The starting design is a 69-residue minibinder that lays two helices, and the loop between them, across a mostly helical face of its target, a mycothiol-dependent maleylpyruvate isomerase metal-binding domain-containing protein from Chloroflexota.

Target sequence: MNMETVVEMIRMDRVEWDLLTGILDDHPHHNLHGSGSPWTSRDVYAHLARWISYSNNDMEACCAGREISPPIENIEEMNSGWHQEDSRMTLAEARQKAHDAFNRRILIIQSIRPDRWNKDLEKIARYDGVGHLSAHRSYINI

Starting binder: MLTLAELRRLADEVARDELSEEPDASRSVFAAFFDFIEELEDRIEAGEDVDEDDVEEVADEFLEWLEER

Structure prediction before any mutation:
């Protein structure tokens, strides 16, 4: 990926992150998903912290020539497992972990030299990028 | 004709603006979408002409696949 493409991807990510986290912080205790399986801002932050960290670890492994994570057989099962593991996490803790994961994502992406990008690394970087962030914003009915 | 950089930017815009509004939009949906986009990347690298209509067609094929899974 050339430098202009990296800068644009980061710009789109930052804009979407600011929009999403602004809404989450303005409505810290609301049910964001409606009546079915209600998520609060805490739940969204914890979920994003997990997935962004997962992608970050795979980007770092790919850059180091190490084995990346195997294909995920059941994402819903991973989401449920993490939701249960994270059940005692406070909003403040989840928020901090999510921001730390996002900031680390940006640092990793910025550290990759343009000539070291490959197709696998580009897909991993986009798994938890602007589309995933925008989807969580789209689900918020305020 | 699209370059790889233009294709990638357009794919991000589609993910942000179109796929994110689907009822089942999730990380797995975006991962699968970029697998569909990889086929267009392969065509560009092979020297084939790829344009915005091809991206729209792939996005439509992906949405149809998503509804049928």
């Amino acid at each position: 990926m050339n430098m202009e493409t990296v800068v644009e991807m980061i710009r789109m990510d930052r804009v979407e992150w600011d929009l999403l986290t602004g809404i989450l912080d303005d409505h810290p205790h609301h049910n964001l998903h409606g009546s079915g399986s209600p998520w609060t801002s805490r739940d969204v932050y914890a979920h994003l912290a997990r997935w962004i960290s997962y992608s970050n670890n795979d980007m770092e492994a790919c850059c180091a020539g190490r084995e990346i994570s195997p294909p995920i057989e059941n994402i819903e099962e991973m989401n449920s497992g993490w939701h249960q593991e994270d059940s005692r996490m406070t909003l403040a803790e989840a928020r901090q972990k999510a921001h730390d994961a996002f900031n680390r994502r940006i640092l990793i992406i910025q550290s990759i030299r343009p000539d070291r990008w490959n197709k696998d690394l580009e897909k991993i970087a986009r798994y938890d990028g602007v589309g995933h962030l925008s989807a969580h914003r789209s689900y918020i009915n305020i | 004709m699209l370059t790889l950089a233009e294709l990638r930017r357009l794919a991000d815009e589609v993910a942000r603006d179109e796929l994110s509004e689907e009822p089942d939009a999730s990380r797995s949906v975006f991962a699968a979408f970029f697998d569909f986009i990889e086929e267009l990347e392969d065509r560009i690298e092979a020297g084939e002409d790829v344009d915005e209509d091809d991206v729209e067609e792939v996005a439509d094929e992906f949405l149809e696949w998503l509804e049928e899974r």

The binder's first helix rests on target Met12, Arg126 and Val130. The second runs past target Trp51, Tyr127 and His132, then presents acidic side chains to target Lys119 and Lys123. All structures and effects on binding here are computed from a model's assessment of the interface, not measured. Each variant is made from the parent, the best design so far.

What happens on changing alanine 25 to valine, where the binder's backbone hydrogen-bonds to target Tyr139?

Result: The replacement is predicted to be harmful and is dropped. The model cannot place this variant reliably; a branched side chain may fit poorly near the start of the second helix.

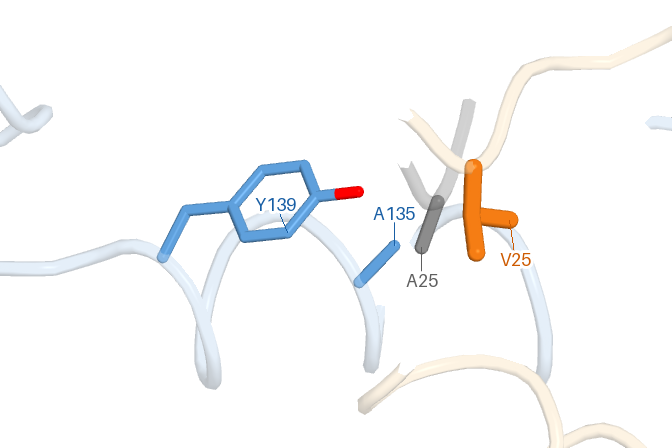
Alanine 25 to valine near target Ala135 and Tyr139, with the old side chain gray, the new one orange and target residues blue. Throughout, dashed lines are the polar contacts of just the one model drawn; the description keeps to bonds found in a majority of the models.

How about arginine 27 to glutamine with aspartate 35 to threonine? The arginine lies against target Trp51 and Tyr127, hydrogen-bonds to Ser55 and forms a salt bridge with Asp128. The aspartate pairs with target Lys123.

Result: Together they are predicted to be very harmful, leaving the binding arrangement uncertain. Losing two salt bridges is a plausible cause, though the blame cannot be divided.

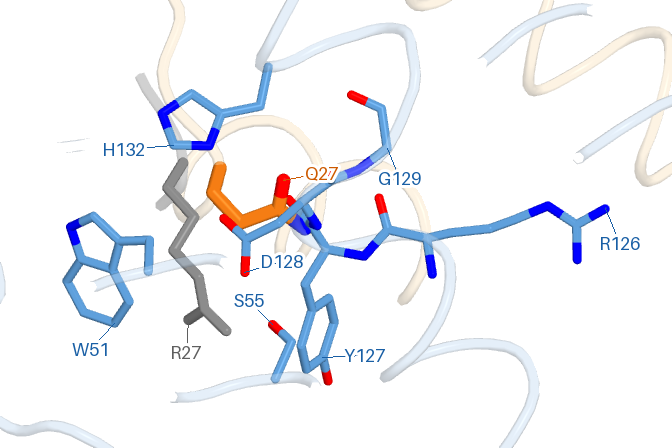
Arginine 27 to glutamine, overlaid on the parent's pose, with target Trp51, Ser55, Tyr127 and Asp128.

What does glutamate 38 to lysine do at a position salt-bridged to target Lys123?

Result: This charge reversal is predicted to be strongly harmful. No dependable complex emerges, probably because the new lysine is repelled by target Lys119 and Lys123.

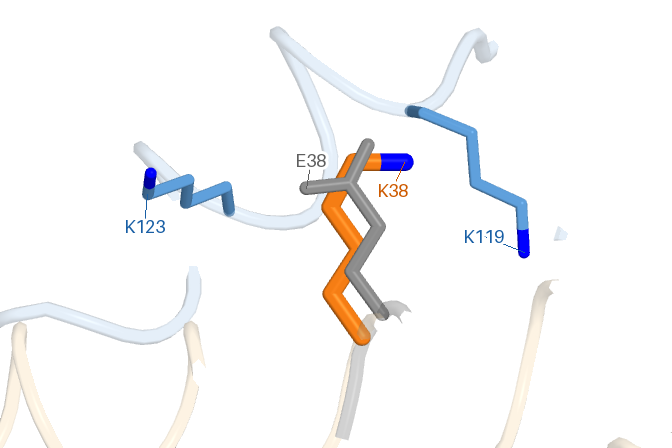
Glutamate 38 to lysine beside target Lys119 and Lys123.

What about alanine 15 to methionine plus arginine 27 to serine? The alanine only grazes target Gly131, while the arginine reaches target Trp51, Tyr127 and Asp128.

Result: The pair is predicted to be very harmful, with no clear docking position. Serine is probably too short to stand in for arginine, though the bulkier methionine may contribute.

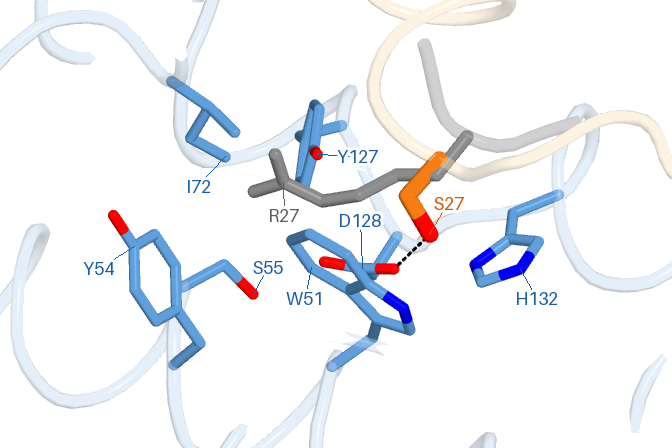
Arginine 27 to serine with target Trp51, Tyr127 and Asp128.

How does the binder respond to aspartate 24 to glutamate and glutamate 45 to tyrosine? At opposite ends of the second helix, the original residues brush target Tyr139 and pair with target Lys119, respectively.

Result: The variant is predicted to be harmful. Its contacts are uncertain, but tyrosine cannot supply the charge that suited the lysine.

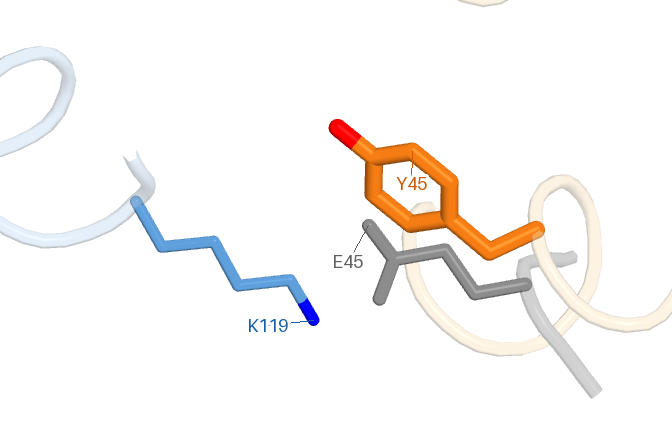
Glutamate 45 to tyrosine beside target Lys119.

And alanine 5 to threonine with glutamate 45 to leucine? The alanine lightly touches target Asn2 and Thr5, and the glutamate is again the partner of target Lys119.

Result: This too is predicted to be harmful, without a settled pose. Both variants at position 45 remove an acid, which suggests the salt bridge matters, although neither isolates it.

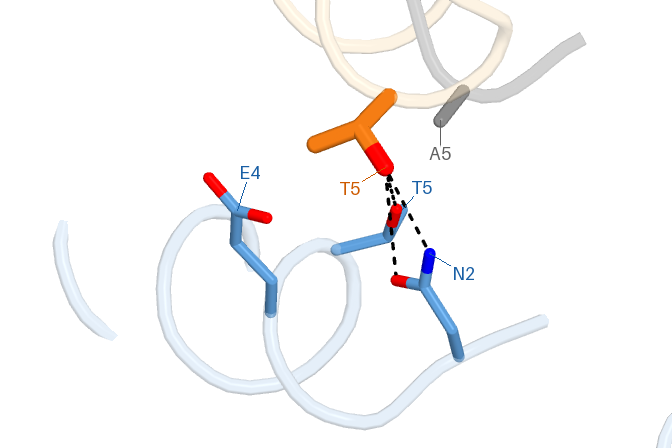
Alanine 5 to threonine near target Asn2, Glu4 and Thr5.

What follows from arginine 27 to glutamate alone, where the arginine meets target Trp51, Tyr127 and Asp128?

Result: It is predicted to be severely harmful, and the binder's placement becomes unreliable. An acid would likely repel target Asp128, and like glutamine and serine, it lacks arginine's reach and positive charge.

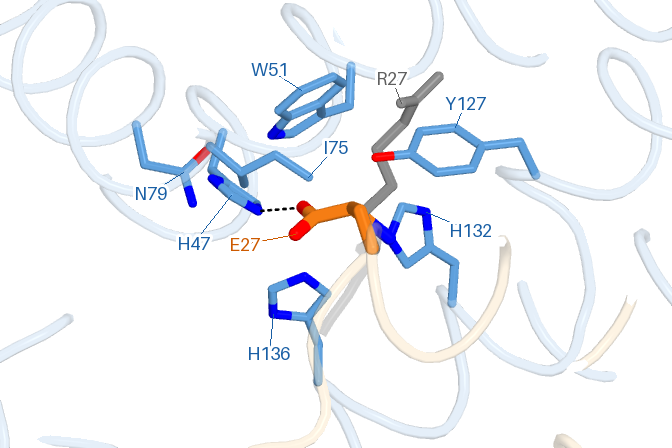
Arginine 27 to glutamate with target Trp51, Tyr127 and His132.

What comes of glutamate 13 to tyrosine, at a first-helix position that just skims target Met12?

Result: The replacement is predicted to be harmful, so the starting design remains the parent. No trustworthy pose results, and the faint original contact does not explain why.

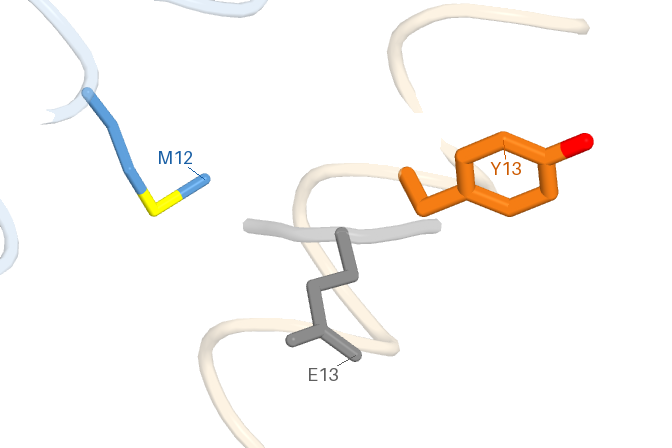
Glutamate 13 to tyrosine beside target Met12.

How does alanine 31 to glutamine fare, where the second helix rests against target Tyr127?

Result: It is predicted to be helpful, and this variant becomes the parent. Binder Gln31 still touches the tyrosine, while binder Glu21 in the loop gains a hydrogen bond to target Ser138. The longer side chain may cover the ring better or subtly shift the binder.

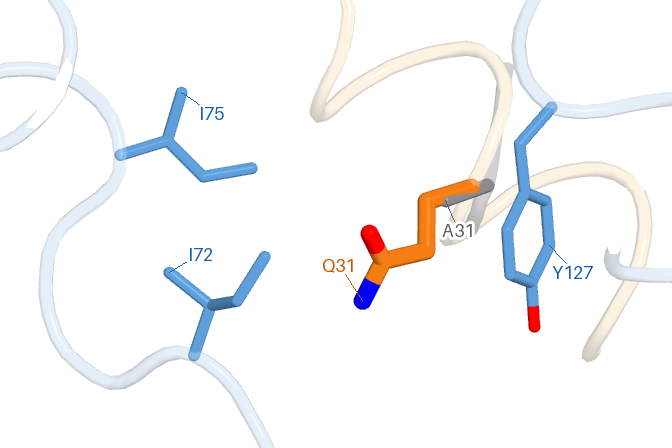
Alanine 31 to glutamine with target Ile72, Ile75 and Tyr127.

What about serine 28 to alanine together with phenylalanine 30 to proline? The serine contacts target Ile75, and the phenylalanine covers target Gly131, His132 and Ala135.

Result: The combination is predicted to be very harmful and yields no convincing complex. Proline is the likelier culprit, since it interrupts a helix's backbone hydrogen bonds.

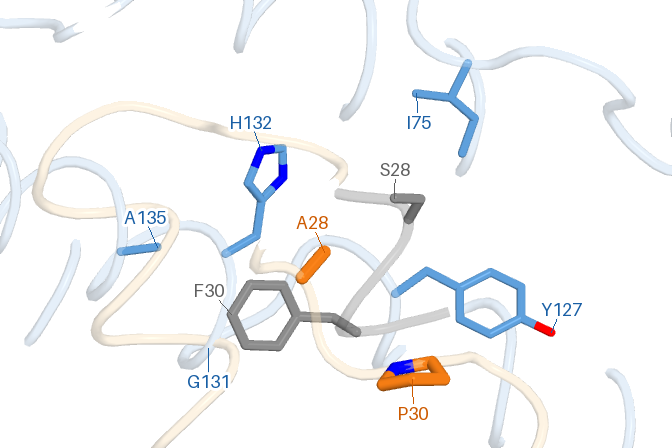
Phenylalanine 30 to proline and serine 28 to alanine, overlaid on the parent's pose, with target Ile75, Gly131, His132 and Ala135.

What does phenylalanine 30 to asparagine do over that same patch of target Gly131, His132 and Ala135?

Result: This is predicted to be very helpful and is carried forward. Binder Asn30 stays against target Gly131 and His132 and adds hydrogen bonds to the backbone of target Arg126 and Tyr127. A small amide seems to suit this spot because it engages backbone groups that a phenyl ring can only cover. Elsewhere, the backbone of binder Ala15 bonds to target Ser134, and binder Ser20 trades target Ser134 and Ala135 for Ser138.

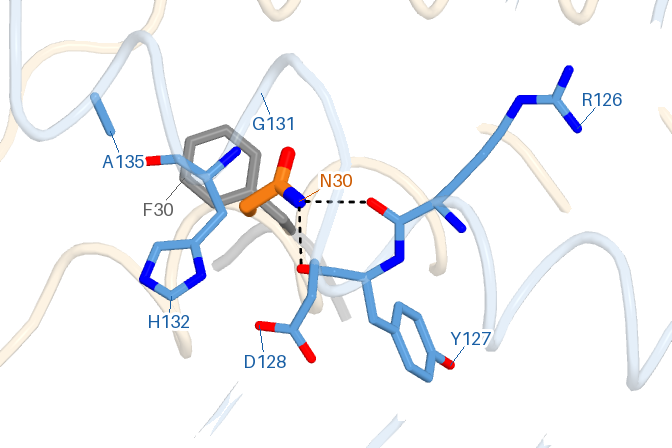
Phenylalanine 30 to asparagine with target Arg126, Tyr127, Gly131 and His132.

What is the effect of glutamate 22 to lysine with glutamine 31 to proline? The glutamate leans on target Tyr139 from the loop, and the glutamine on target Tyr127.

Result: The pair is predicted to be strongly harmful, with the pose left in doubt. Proline may distort the second helix, though the charge reversal could also matter.

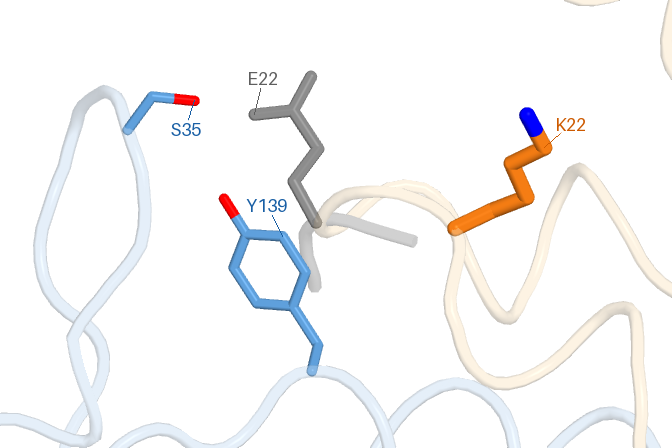
Glutamate 22 to lysine, overlaid on the parent's pose, near target Ser35 and Tyr139.

How do alanine 5 to aspartate and arginine 8 to asparagine affect the first helix? The alanine scarcely reaches target Thr5. The arginine pairs with target Glu122 but also sits close to the positive target Arg126.

Result: They are predicted to be helpful, and both join the parent. Binder Asp5 nestles against target Met1, Asn2 and Thr5, hydrogen-bonding to that asparagine's backbone and side chain. Binder Asn8 gives up the salt bridge but touches target Arg126 without a like charge. The new bonds, the relieved repulsion or both could explain the gain.

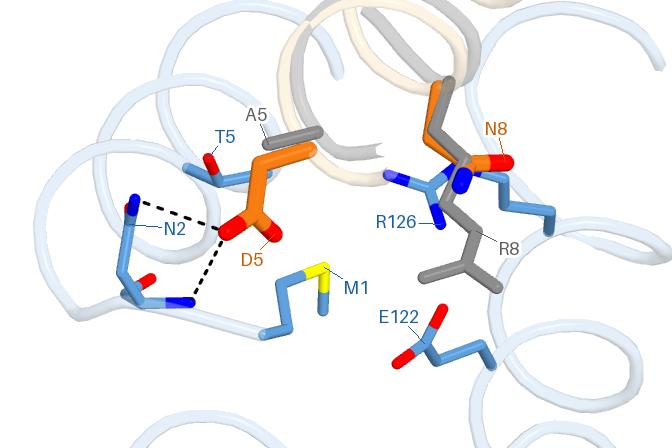
Arginine 8 to asparagine and alanine 5 to aspartate with target Met1, Asn2, Thr5, Glu122 and Arg126.

What happens with phenylalanine 34 to aspartate, where the ring lies against target Arg126 and Tyr127?

Result: The replacement is predicted to be very harmful, and the model finds no reliable fit. Despite the positive charge nearby, this site probably needs a broad nonpolar surface.

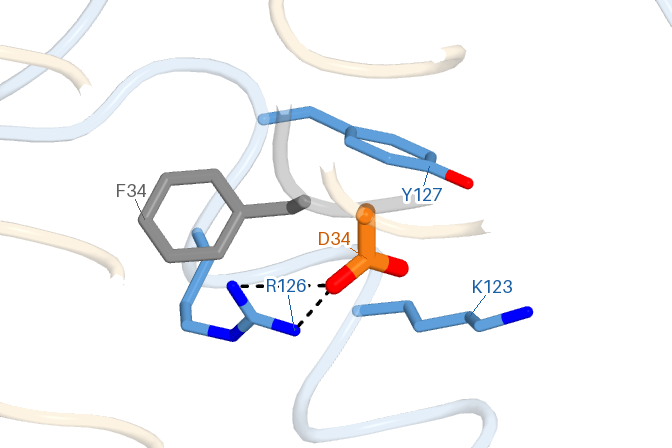
Phenylalanine 34 to aspartate with target Lys123, Arg126 and Tyr127.

What about glutamate 21 to glutamine plus alanine 25 to serine? The glutamate shares a backbone hydrogen bond with target Ala135, and the alanine grazes target Glu76.

Result: This variant is predicted to be harmful. Binder Gln21 loses that bond and only brushes target Ser138 and Tyr139, while binder Ser25 adds little. A shifted loop may outweigh the contacts gained elsewhere.

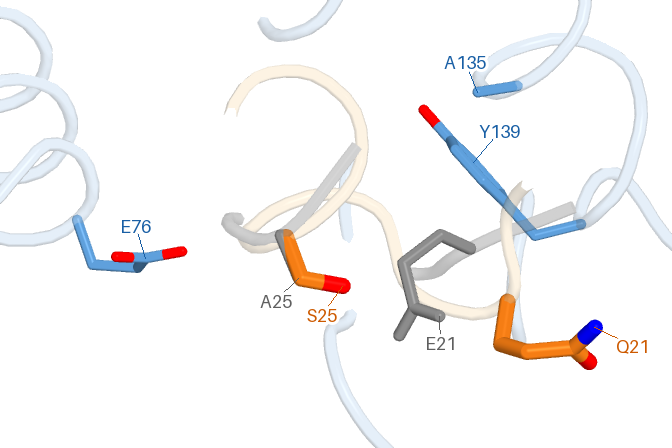
Glutamate 21 to glutamine and alanine 25 to serine with target Glu76, Ala135 and Tyr139.

How does arginine 16 to asparagine play out? The arginine rests on target Met12 and Val130, near the like charge of target Arg11.

Result: It is predicted to be strongly harmful, even though binder Asn16 keeps the packing and hydrogen-bonds to target Glu16 and Ser134. The local contacts do not explain this. Binder Asp5 and Ala15 each lose a hydrogen bond, so the first helix may sit less well.

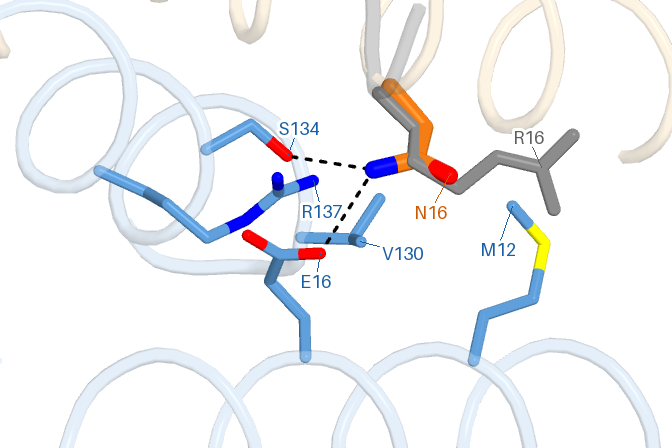
Arginine 16 to asparagine with target Met12, Glu16, Val130 and Ser134.

What comes of arginine 9 to serine with aspartate 35 to arginine? In this parent, binder Arg9 contacts target Thr5 and Glu8, and binder Asp35 hydrogen-bonds to target Tyr127.

Result: The two are predicted to be harmful. Both new side chains make only glancing contact, and binder Asp12 loses its packing against target Met12, suggesting a looser fit along both helices.

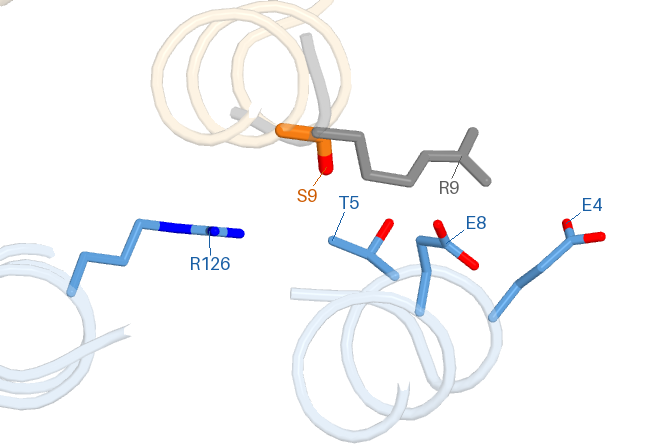
Arginine 9 to serine near target Glu4, Thr5, Glu8 and Arg126.

And aspartate 5 to asparagine with aspartate 24 to glutamate? Binder Asp5 holds target Met1, Asn2 and Thr5, while binder Asp24 now lies against target Trp39 and bonds through its backbone to target Asn79.

Result: These chemically modest replacements are predicted to be very harmful. Binder Asn5 keeps a bond to the backbone of target Asn2 and adds one to Thr5, but binder Glu24 has no lasting contact. That points toward position 24 without isolating it.

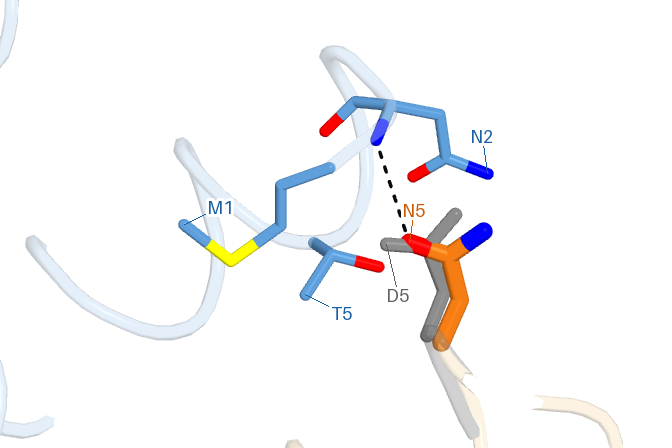
Aspartate 5 to asparagine with target Met1, Asn2 and Thr5.

What does aspartate 35 to valine do at the position hydrogen-bonded to target Tyr127?

Result: It is predicted to be severely harmful, with no well-defined complex, so the parent stands. Valine cannot make that bond and removes a negative charge near target Lys123, either of which may be responsible.

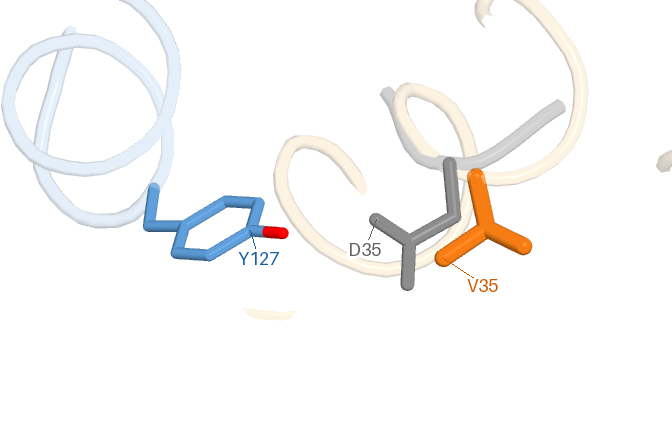
Aspartate 35 to valine, overlaid on the parent's pose, beside target Tyr127.

The best design combines alanine 5 to aspartate, arginine 8 to asparagine, phenylalanine 30 to asparagine and alanine 31 to glutamine. Its interface is modelled with confidence and predicted to be far better than the starting one.

Final binder: MLTLDELNRLADEVARDELSEEPDASRSVNQAFFDFIEELEDRIEAGEDVDEDDVEEVADEFLEWLEER

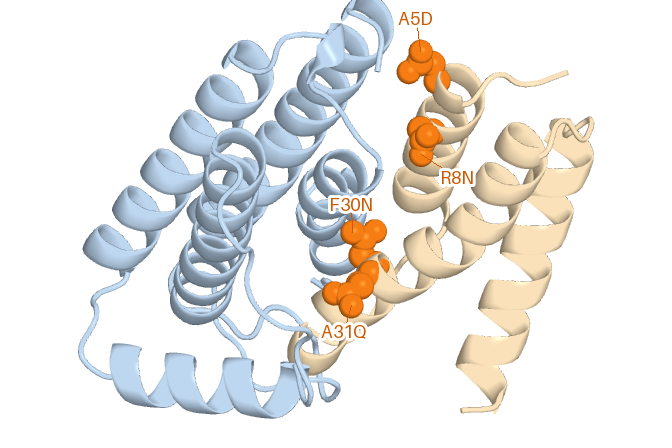
The final complex, with the target pale blue, the binder pale orange and side chains that differ from the start as orange spheres.

For this target, the predictions favor a helix with Arg27 reaching target Trp51 and Asp128, a small amide at binder position 30 bonding to the target backbone, and binder Gln31 and Phe34 against target Tyr127. Farther along, they favor acids: binder Asp35 for target Tyr127, and binder Glu38 and probably Glu45 for the target's lysines. On the binder's first helix, they favor keeping Arg16 and combining Asp5 with a neutral Asn8. Around the binder's loop, they lean toward retaining the short Asp24 and Ala25.

They argue against reversing the charge at binder positions 27 or 38, trading the ring at 34 for an acid and, probably, putting proline in the middle of the second helix. They also caution against judging a replacement by its own hydrogen bonds, since a local gain can come with losses elsewhere.